# Design review: an antibody Fv against an L-PSP family endoribonuclease

Target, an L-PSP family endoribonuclease: MANHDLDFTPDLDPDSISSDVIGFNGILVSTQIPVRADGSLELGDITVQSECTLQALKVALERAGSSMDRVMHLTIYLTDMAERAAFNEVYKRFFAKPWPVRAAVGVASLAVEGMRVEVTAMAAKG

Starting Fv, numbered sequentially along each chain: VH: QVQLVQSGAEVKKPGASVKVSCKASGYTFDDTVINWMRQAPGQGLEWMGWINPYLGYTKYADKFQGRVTFTLDTSISTAYMELSRLRSDDTAVYYCARNKMGGPLAFDYWGQGTLVTVSS VL: DVVMTQSPLSLPVTLGQPASISCRSSQSVTLDDWFSTLHWYLQKPGQSPQLLIYKISKRASGVPDRFSGSGSGTDFTLKISRVEAEDVGVYYCMQRLQSTTTFGQGTKLEIK

Here is the predicted structure of the unmutated complex.
């Protein structure tokens, strides 16, 4: 490990080129995509993709010793900004006051054709 | 060493229920999804559904919806499959298998199989 | 549901000769390199299935390099460069698109 200060969760996939969650000085970073509870990719409408993505984030943070109510910042990537209101309705089911800092950003595409949303979170450990 | 060990063979009459267990060892039970398959004599593999041990969520194949129930006892790292209203064409070897969360969705470890025979 | 069709269903092979098994899906099961959902299993006589190839072309642990997988979209192939006696069994392709799992019918490989 070239960086001596990083906390990380061991990868479950030996072929992976990314980490599920990485921590430093009590701050966790995680990026999540719309995966279902069996690990498969959800390519339905924005509502089901948002549910899967935020559920995956919740699980990842909990396994790393955090929780959704400890998210400080959420960056939201959307392939269609007209769908932001629908994402927000799902978001309100996973978060409450005090709200995380947010950035919602429109992008031309995401890594897999049909993906509509991806999120990156910074959360406090503990 | 990762293992999935299933309960022993069962003989049932039509109309009864059967409950097959699948005990996991050698890994963190909550890190995987347990899938259930069956294989009738001389036939191919048929997927029945999955259960997520961390969330408790289930998915059942349409064919089995309403007759199959997946449950867990996480204190002993065990998954259960219960199939009700058995018919003679439910005679099969039943398998559990796991897939990792965050990895390939392949079934990397399988139980040894449980023969369920349904006969009058 | 995605239908997986294997050919041939029966494959007699002379020891030491190559073998090839085709798997076709009714819709694309290749999303990209890290979300490829096509896998291959071998069920040896009297045994549980075992993972052989995952994500189209990656060998599972302990699988000899005489096994290779290829394909994309709807067409996939498993190849054995030189068949050995231990390769006897039924080969299944499998997909896991959209939270459901579908197996091919199986290809029974036998030594003639």
């Amino acid at each position: 490990m070239a960086n001596h200060d990083l906390d990380f969760t061991p990868d479950l996939d030996p072929d992976s080129i990314s980490s599920d969650v990485i921590g430093f000085n009590g701050i966790l970073v995680s990026t999540q995509i719309p995966v279902r509870a069996d690990g498969s990719l959800e390519l339905g409408d924005i509502t089901v993709q948002s549910e899967c993505t935020l559920q995956a984030l919740k699980v990842a943070l909990e396994r790393a010793g955090s929780s959704m109510d400890r998210v400080m910042h959420l960056t939201i990537y959307l392939t269609d900004m007209a769908e932001r209101a629908a994402f927000n309705e799902v978001y309100k089911r996973f978060f409450a006051k005090p709200w995380p800092v947010r950035a919602a950003v429109g992008v031309a595409s995401l890594a897999v054709e049909g993906m509509r949303v991806e999120v990156t979170a910074m959360a406090a450990k503990g | 060493q990762v293992q999935l060990v299933q309960s022993g063979a069962e003989v049932k009459k039509p109309g009864a229920s059967v409950k097959v267990s699948c005990k996991a060892s050698g890994y963190t039970f909550d890190d995987t999804v347990i899938n259930w398959m069956r294989q009738a004599p001389g036939q191919g593999l048929e997927w029945m559904g999955w259960i997520n041990p961390y969330l408790g969520y289930t998915k059942y194949a349409d064919k089995f919806q309403g007759r199959v129930t997946f449950t867990l006892d996480t204190s002993i790292s065990t998954a259960y499959m219960e199939l009700s209203r058995l018919r003679s064409d439910d005679t099969a070897v039943y398998y559990c298998a796991r897939n990792k969360m965050g990895g390939p969705l392949a079934f990397d470890y399988w139980g040894q199989g449980t023969l369920v025979t349904v006969s009058s | 549901d995605v239908v997986m069709t294997q050919s041939p269903l029966s494959l007699p092979v002379t020891l030491g000769q190559p073998a090839s098994i085709s798997c076709r899906s009714s819709q694309s099961v290749t999303l990209d390199d890290w979300f490829s959902t096509l896998h291959w299993y071998l069920q040896k006589p009297g045994q549980s299935p075992q993972l052989l190839i995952y994500k189209i072309s990656k060998r599972a642990s302990g699988v000899p390099d005489r096994f290779s997988g290829s394909g994309s979209g709807t067409d996939f192939t498993l190849k054995i460069s030189r068949v050995e006696a231990e390769d006897v069994g039924v080969y299944y392709c499998m997909q896991r698109l959209q939270s459901t799992t579908t197996f091919g019918q199986g290809t029974k490989l036998e030594i003639k």

All structures and outcomes here are computational predictions, and none has been confirmed by experiment.

## Variant 1

VH K100L replaces a lysine resting on target L12, and VH G102Y a glycine grazing target D13, both in CDR-H3. Predicted affinity improves, and this variant becomes the reference, the design that further mutations build on.

VH L100 makes no stable contact, while VH Y102 packs against target V35. Covering that hydrophobic side chain with a ring may explain the gain, though neither mutation is tested alone.

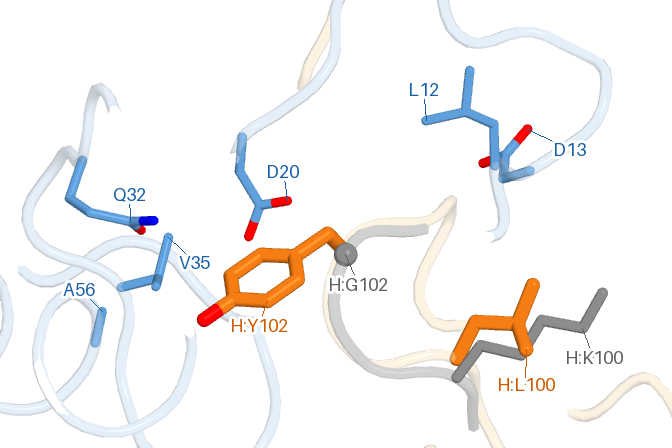
VH G102Y and K100L, old side chains in gray and new in orange, with target L12, D13 and V35 in blue. Each close-up shows one of several predicted models, with close polar atoms joined by dashes; some don't hold up in repeat predictions, and the text doesn't count them.

## Variant 2

VH Y54H changes a CDR-H2 tyrosine that lies against target V59 and hydrogen-bonds to target E62. VL K55N changes a CDR-L2 lysine brushing target D15. This variant's modelled binding is far weaker than the reference's.

VH H54 keeps both interactions, and VL N55 loses only a marginal one, so the contacts do not explain a drop this large.

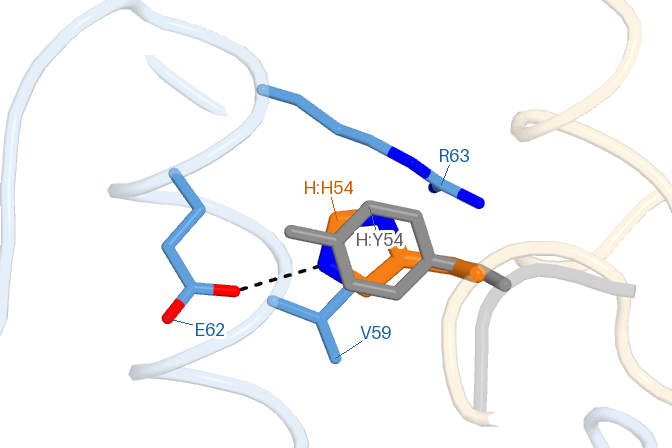
VH Y54H beside target V59, E62 and R63.

## Variant 3

VH N52A replaces a CDR-H2 asparagine hydrogen-bonded to the backbone of target A37, and VH Y102R replaces the ring on target V35. Compared with the reference, predicted affinity is essentially unchanged, and neither mutation is kept.

VH A52 packs against target A37. VH R102 forms salt bridges with target D11 and D20 and a backbone hydrogen bond with target D13. Pairing with this acidic patch may offset the lost interactions.

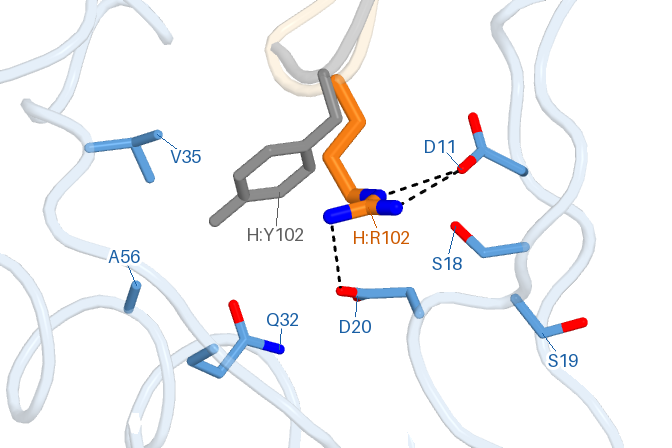
VH Y102R with target D11, D20 and V35.

## Variant 4

VH L55N alters a leucine lying on target Q55 and V59, VL W34E a tryptophan without a stable partner, and VL S99G a serine hydrogen-bonded to target D38 and S40. If tested, this variant is expected to fall far behind the reference.

The complex cannot be modelled reliably. Losing both the leucine's hydrophobic surface and the serine's hydroxyl is a plausible cause.

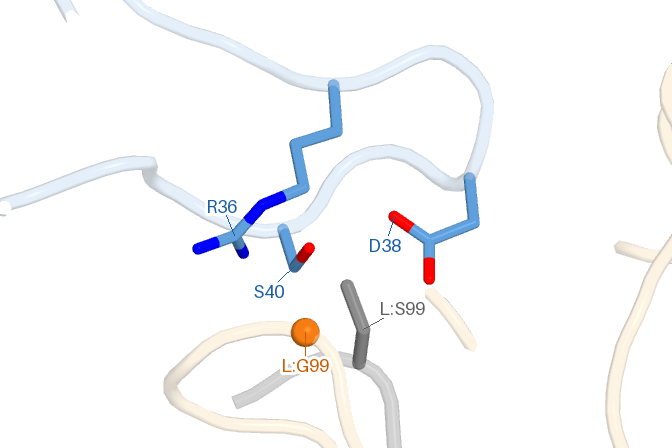
VL S99G with target R36, D38 and S40.

## Variant 5

VH N52V exchanges the asparagine bonded to the backbone of target A37 for a small, branched hydrophobic residue. Predicted affinity rises, and the mutation joins the reference.

VH V52 packs against target A37, while VH W50 and Y57 stop doing so. VH Y102 gains packing on target R36 and A37, plus a backbone-to-backbone hydrogen bond with the latter. Valine probably suits the alanine's methyl group and lets CDR-H3 settle more closely against this target loop.

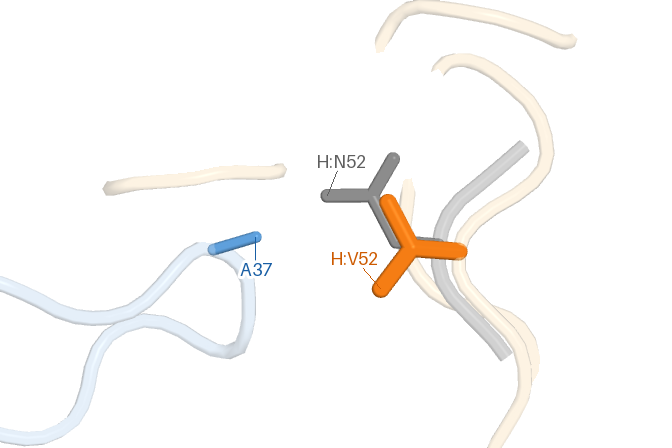
VH N52V next to target A37.

## Variant 6

In CDR-H3, VH N99D changes an asparagine hydrogen-bonded to the backbone of target D38, and VH P104W a proline resting on target D13. Relative to the reference, the variant loses predicted affinity.

VH W104 still meets target D13, but VH D99 only grazes target D38. Aspartate lacks the amide's hydrogen-bond donor and brings two negative charges together, which may account for the loss.

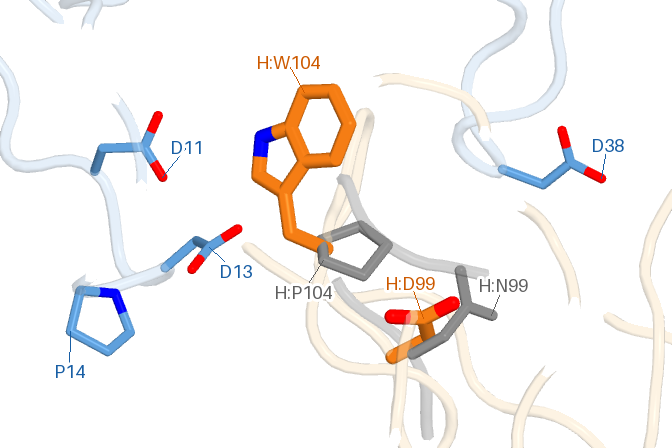
VH P104W and N99D with target D13 and D38.

## Variant 7

VH N99F replaces the same asparagine at target D38. VH Y102G removes a tyrosine that now touches target V35, R36, A37, A56 and V59. Computed binding for this pair is much weaker than for the reference.

No dependable binding pose emerges. Glycine presumably leaves the tyrosine's broad footprint empty, while phenylalanine may crowd a polar site.

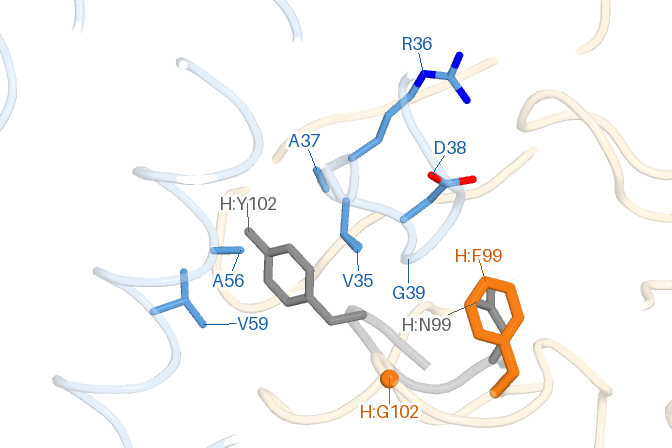
VH Y102G and N99F with target V35, A37, D38 and V59.

## Variant 8

VH L55M changes the leucine on target V59, and VL L31M a CDR-L1 leucine on target L41 and L43. VL R96H changes a CDR-L3 arginine that holds target D38 by a salt bridge and a hydrogen bond to its backbone. In a test, this variant would be expected to trail the reference.

VH M55 shifts to target A37 and Q55, and VL M31 only skims target L43. VL H96 hydrogen-bonds to target D38 without a salt bridge, as fits a mostly neutral side chain. Lost charge pairing and looser packing could both contribute.

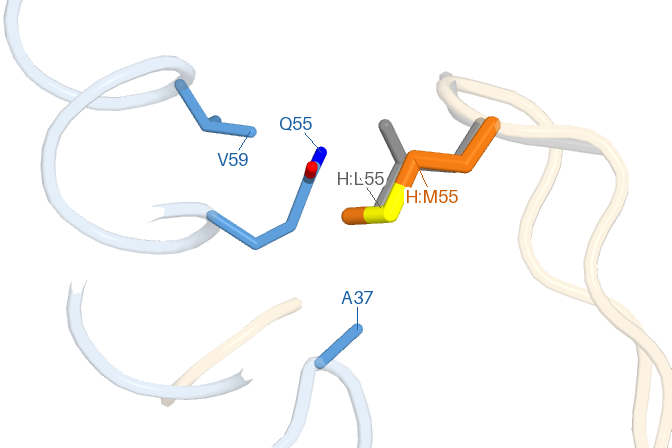
VH L55M with target A37, Q55 and V59.

## Variant 9

VH M101I replaces a methionine on target A37 and R63. In CDR-L1, VL W34Q replaces a tryptophan brushing target S18 and I33, and VL F35M a phenylalanine set among target I33, V35, L41 and V112. Predicted affinity falls sharply.

VH I101 and VL Q34 make only glancing contacts, and VL M35 retains just target L41. A flexible methionine probably fills this hydrophobic patch less well than a ring, although the other mutations may share responsibility.

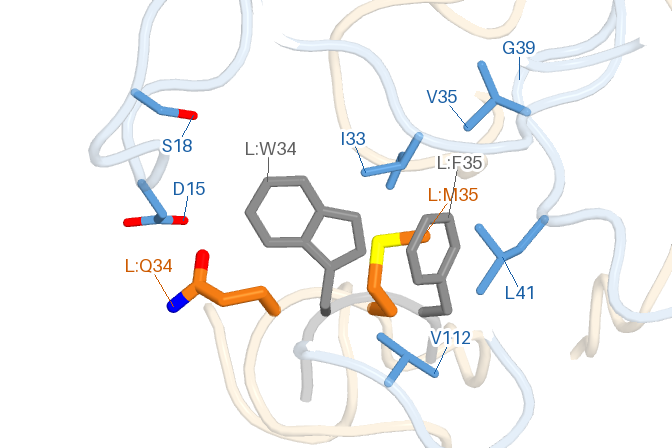
VL F35M and W34Q with target D15, I33, V35, L41 and V112.

## Variant 10

VH D30Q alters an aspartate grazing target R63, and VH W50K a tryptophan that packs against and hydrogen-bonds to target D38. VH Y54H alters the tyrosine on target V59, E62 and R63. This combination's modelled binding is far below the reference's.

VH Q30 has no stable contact, and VH H54 loses target R63. VH K50 forms a salt bridge with target D38 while VL R96 loses its own, suggesting that the two cations compete. VH Y54H also appears in variant 2, so it is suspect, though never isolated.

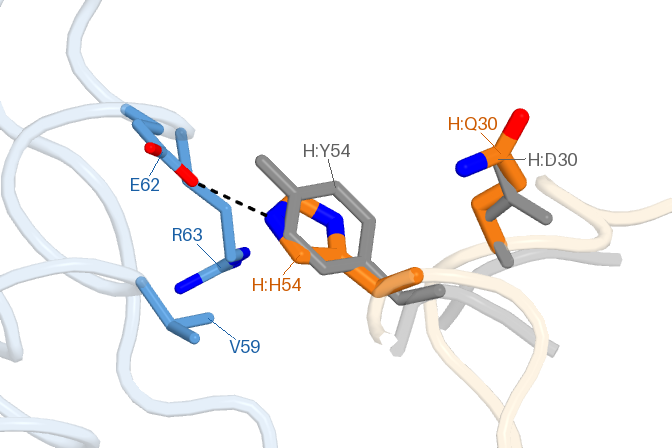
VH Y54H and D30Q with target V59, E62 and R63.

## Variant 11

VH Y57L changes a CDR-H2 tyrosine lightly touching target Q55, and VH M101F the methionine on target A37 and R63. Against the reference, the variant shows a loss of predicted affinity.

VH L57 finds no stable partner, and VH F101 lies on target A37 and V59. VH L55 loses target V59, and VL L31 loses target L43. The rigid phenyl ring may displace existing packing instead of adding to it.

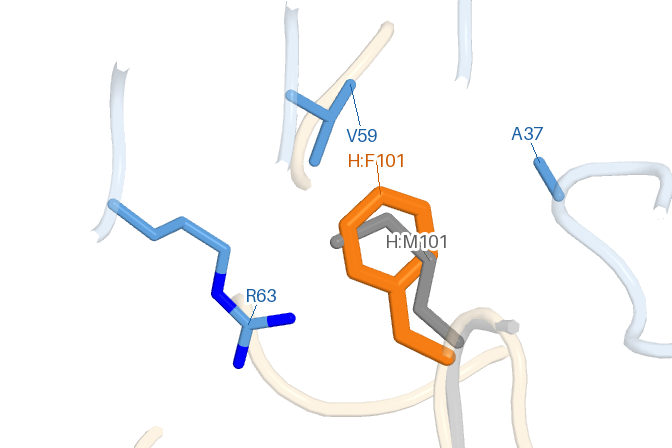
VH M101F with target A37, V59 and R63.

## Variant 12

VH N99H puts histidine in place of the asparagine bonded to the backbone of target D38. If tested, it is expected to come out about level with the reference, which stays as it is.

VH H99 packs against target D38 without that hydrogen bond. The bond therefore appears dispensable when a compatible polar ring supplies contact instead.

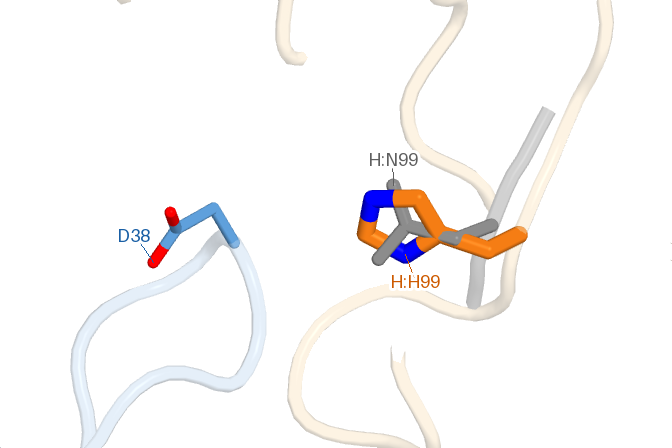
VH N99H beside target D38.

## Variant 13

VH L55T replaces the leucine on target V59, VH Y102L the tyrosine spanning target V35 to A37, A56 and V59, and VL L97R a CDR-L3 leucine with no stable contact. Predicted affinity is greatly reduced.

Neither VH T55 nor VL R97 engages the target steadily. VH L102 lies against target D20, away from the tyrosine's site. Giving up that site along with the VH L55 contact likely unseats the heavy chain.

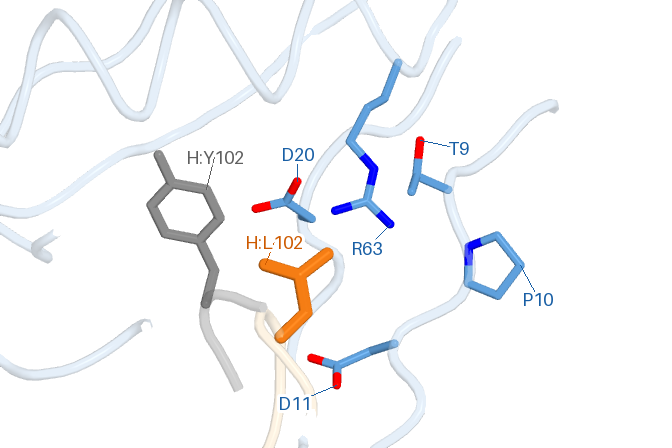
VH Y102L, with the old binder laid onto the new pose, near target D11, D20 and R63.

## Variant 14

VH P53V changes a CDR-H2 proline without a stable contact, VH N99H the asparagine at target D38, and VH L105P a CDR-H3 leucine on target G39 and S40. This variant's computed binding is stronger than the reference's, and all three mutations are carried forward.

VH V53 stays off the interface, VH H99 packs against target D38, and VH P105 just brushes target D38 and G39. These contacts do not explain the gain. Since VH N99H alone is neutral, removing one proline or adding the other may favorably reshape the loops.

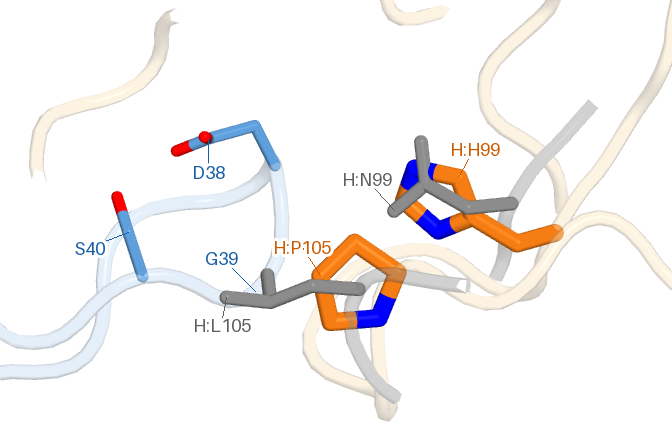
VH L105P and N99H with target D38, G39 and S40.

## Variant 15

VH D31G replaces a CDR-H1 aspartate salt-bridged to target R63, VH V52K the valine on target A37, and VL S99H the serine bonded to target D38 and S40. Compared with the reference, the variant shows a large loss of predicted affinity.

Its placement on the target is too uncertain to assign contacts. Glycine cannot keep the salt bridge, and lysine and histidine may be too bulky for sites that accommodate small residues.

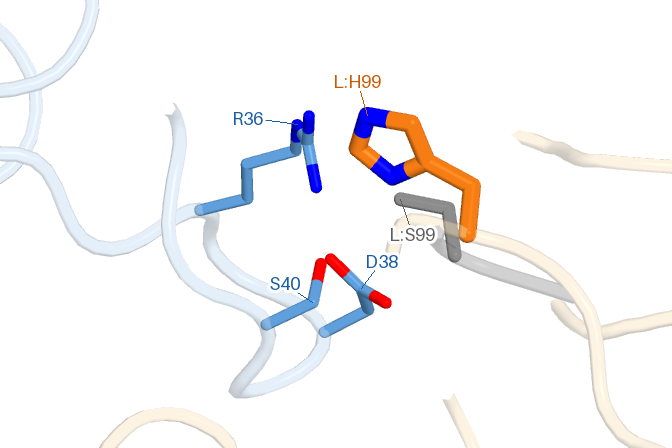
VL S99H, with the variant laid onto the earlier design's pose, near target R36, D38 and S40.

## The resulting design

Variant 14 is the best overall, with predicted binding far stronger than that of the starting Fv. It carries VH N52V, P53V, N99H, K100L, G102Y and L105P, with VL unchanged.

Its sequence: VH: QVQLVQSGAEVKKPGASVKVSCKASGYTFDDTVINWMRQAPGQGLEWMGWIVVYLGYTKYADKFQGRVTFTLDTSISTAYMELSRLRSDDTAVYYCARHLMYGPPAFDYWGQGTLVTVSS VL: DVVMTQSPLSLPVTLGQPASISCRSSQSVTLDDWFSTLHWYLQKPGQSPQLLIYKISKRASGVPDRFSGSGSGTDFTLKISRVEAEDVGVYYCMQRLQSTTTFGQGTKLEIK

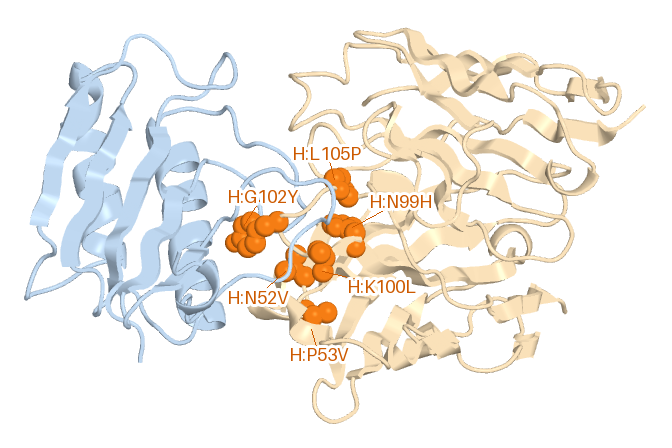
The whole final complex, target in pale blue and binder in pale orange, with side chains that differ from the start as orange spheres.

## What the predictions favor

The predictions favor a close fit around the target loop from V35 to S40. A small hydrophobic valine at VH 52 suits target A37 and is the only gain traced to a single mutation. Tyrosine at VH 102 links that loop to the target helix at A56 and V59. Target D38 is best served by arginine at VL 96, serine at VL 99, tryptophan at VH 50, and histidine or asparagine at VH 99.

Around this center, the favored designs place hydrophobic VL F35 and L31 on the patch around target L41, and VH Y54, L55 and M101 on target V59. Complementary charges complete the interface, with VH D31 facing target R63 and VL K55 facing target D13 and D15.

The cautions come from combined mutations, so they are less certain individually. The predictions argue against aspartate or phenylalanine at VH 99, a competing lysine at VH 50, a long charged residue at VH 52, and glycine or leucine at VH 102. They also discourage replacing VL F35, VL R96, VL S99, VH Y54 or VH L55.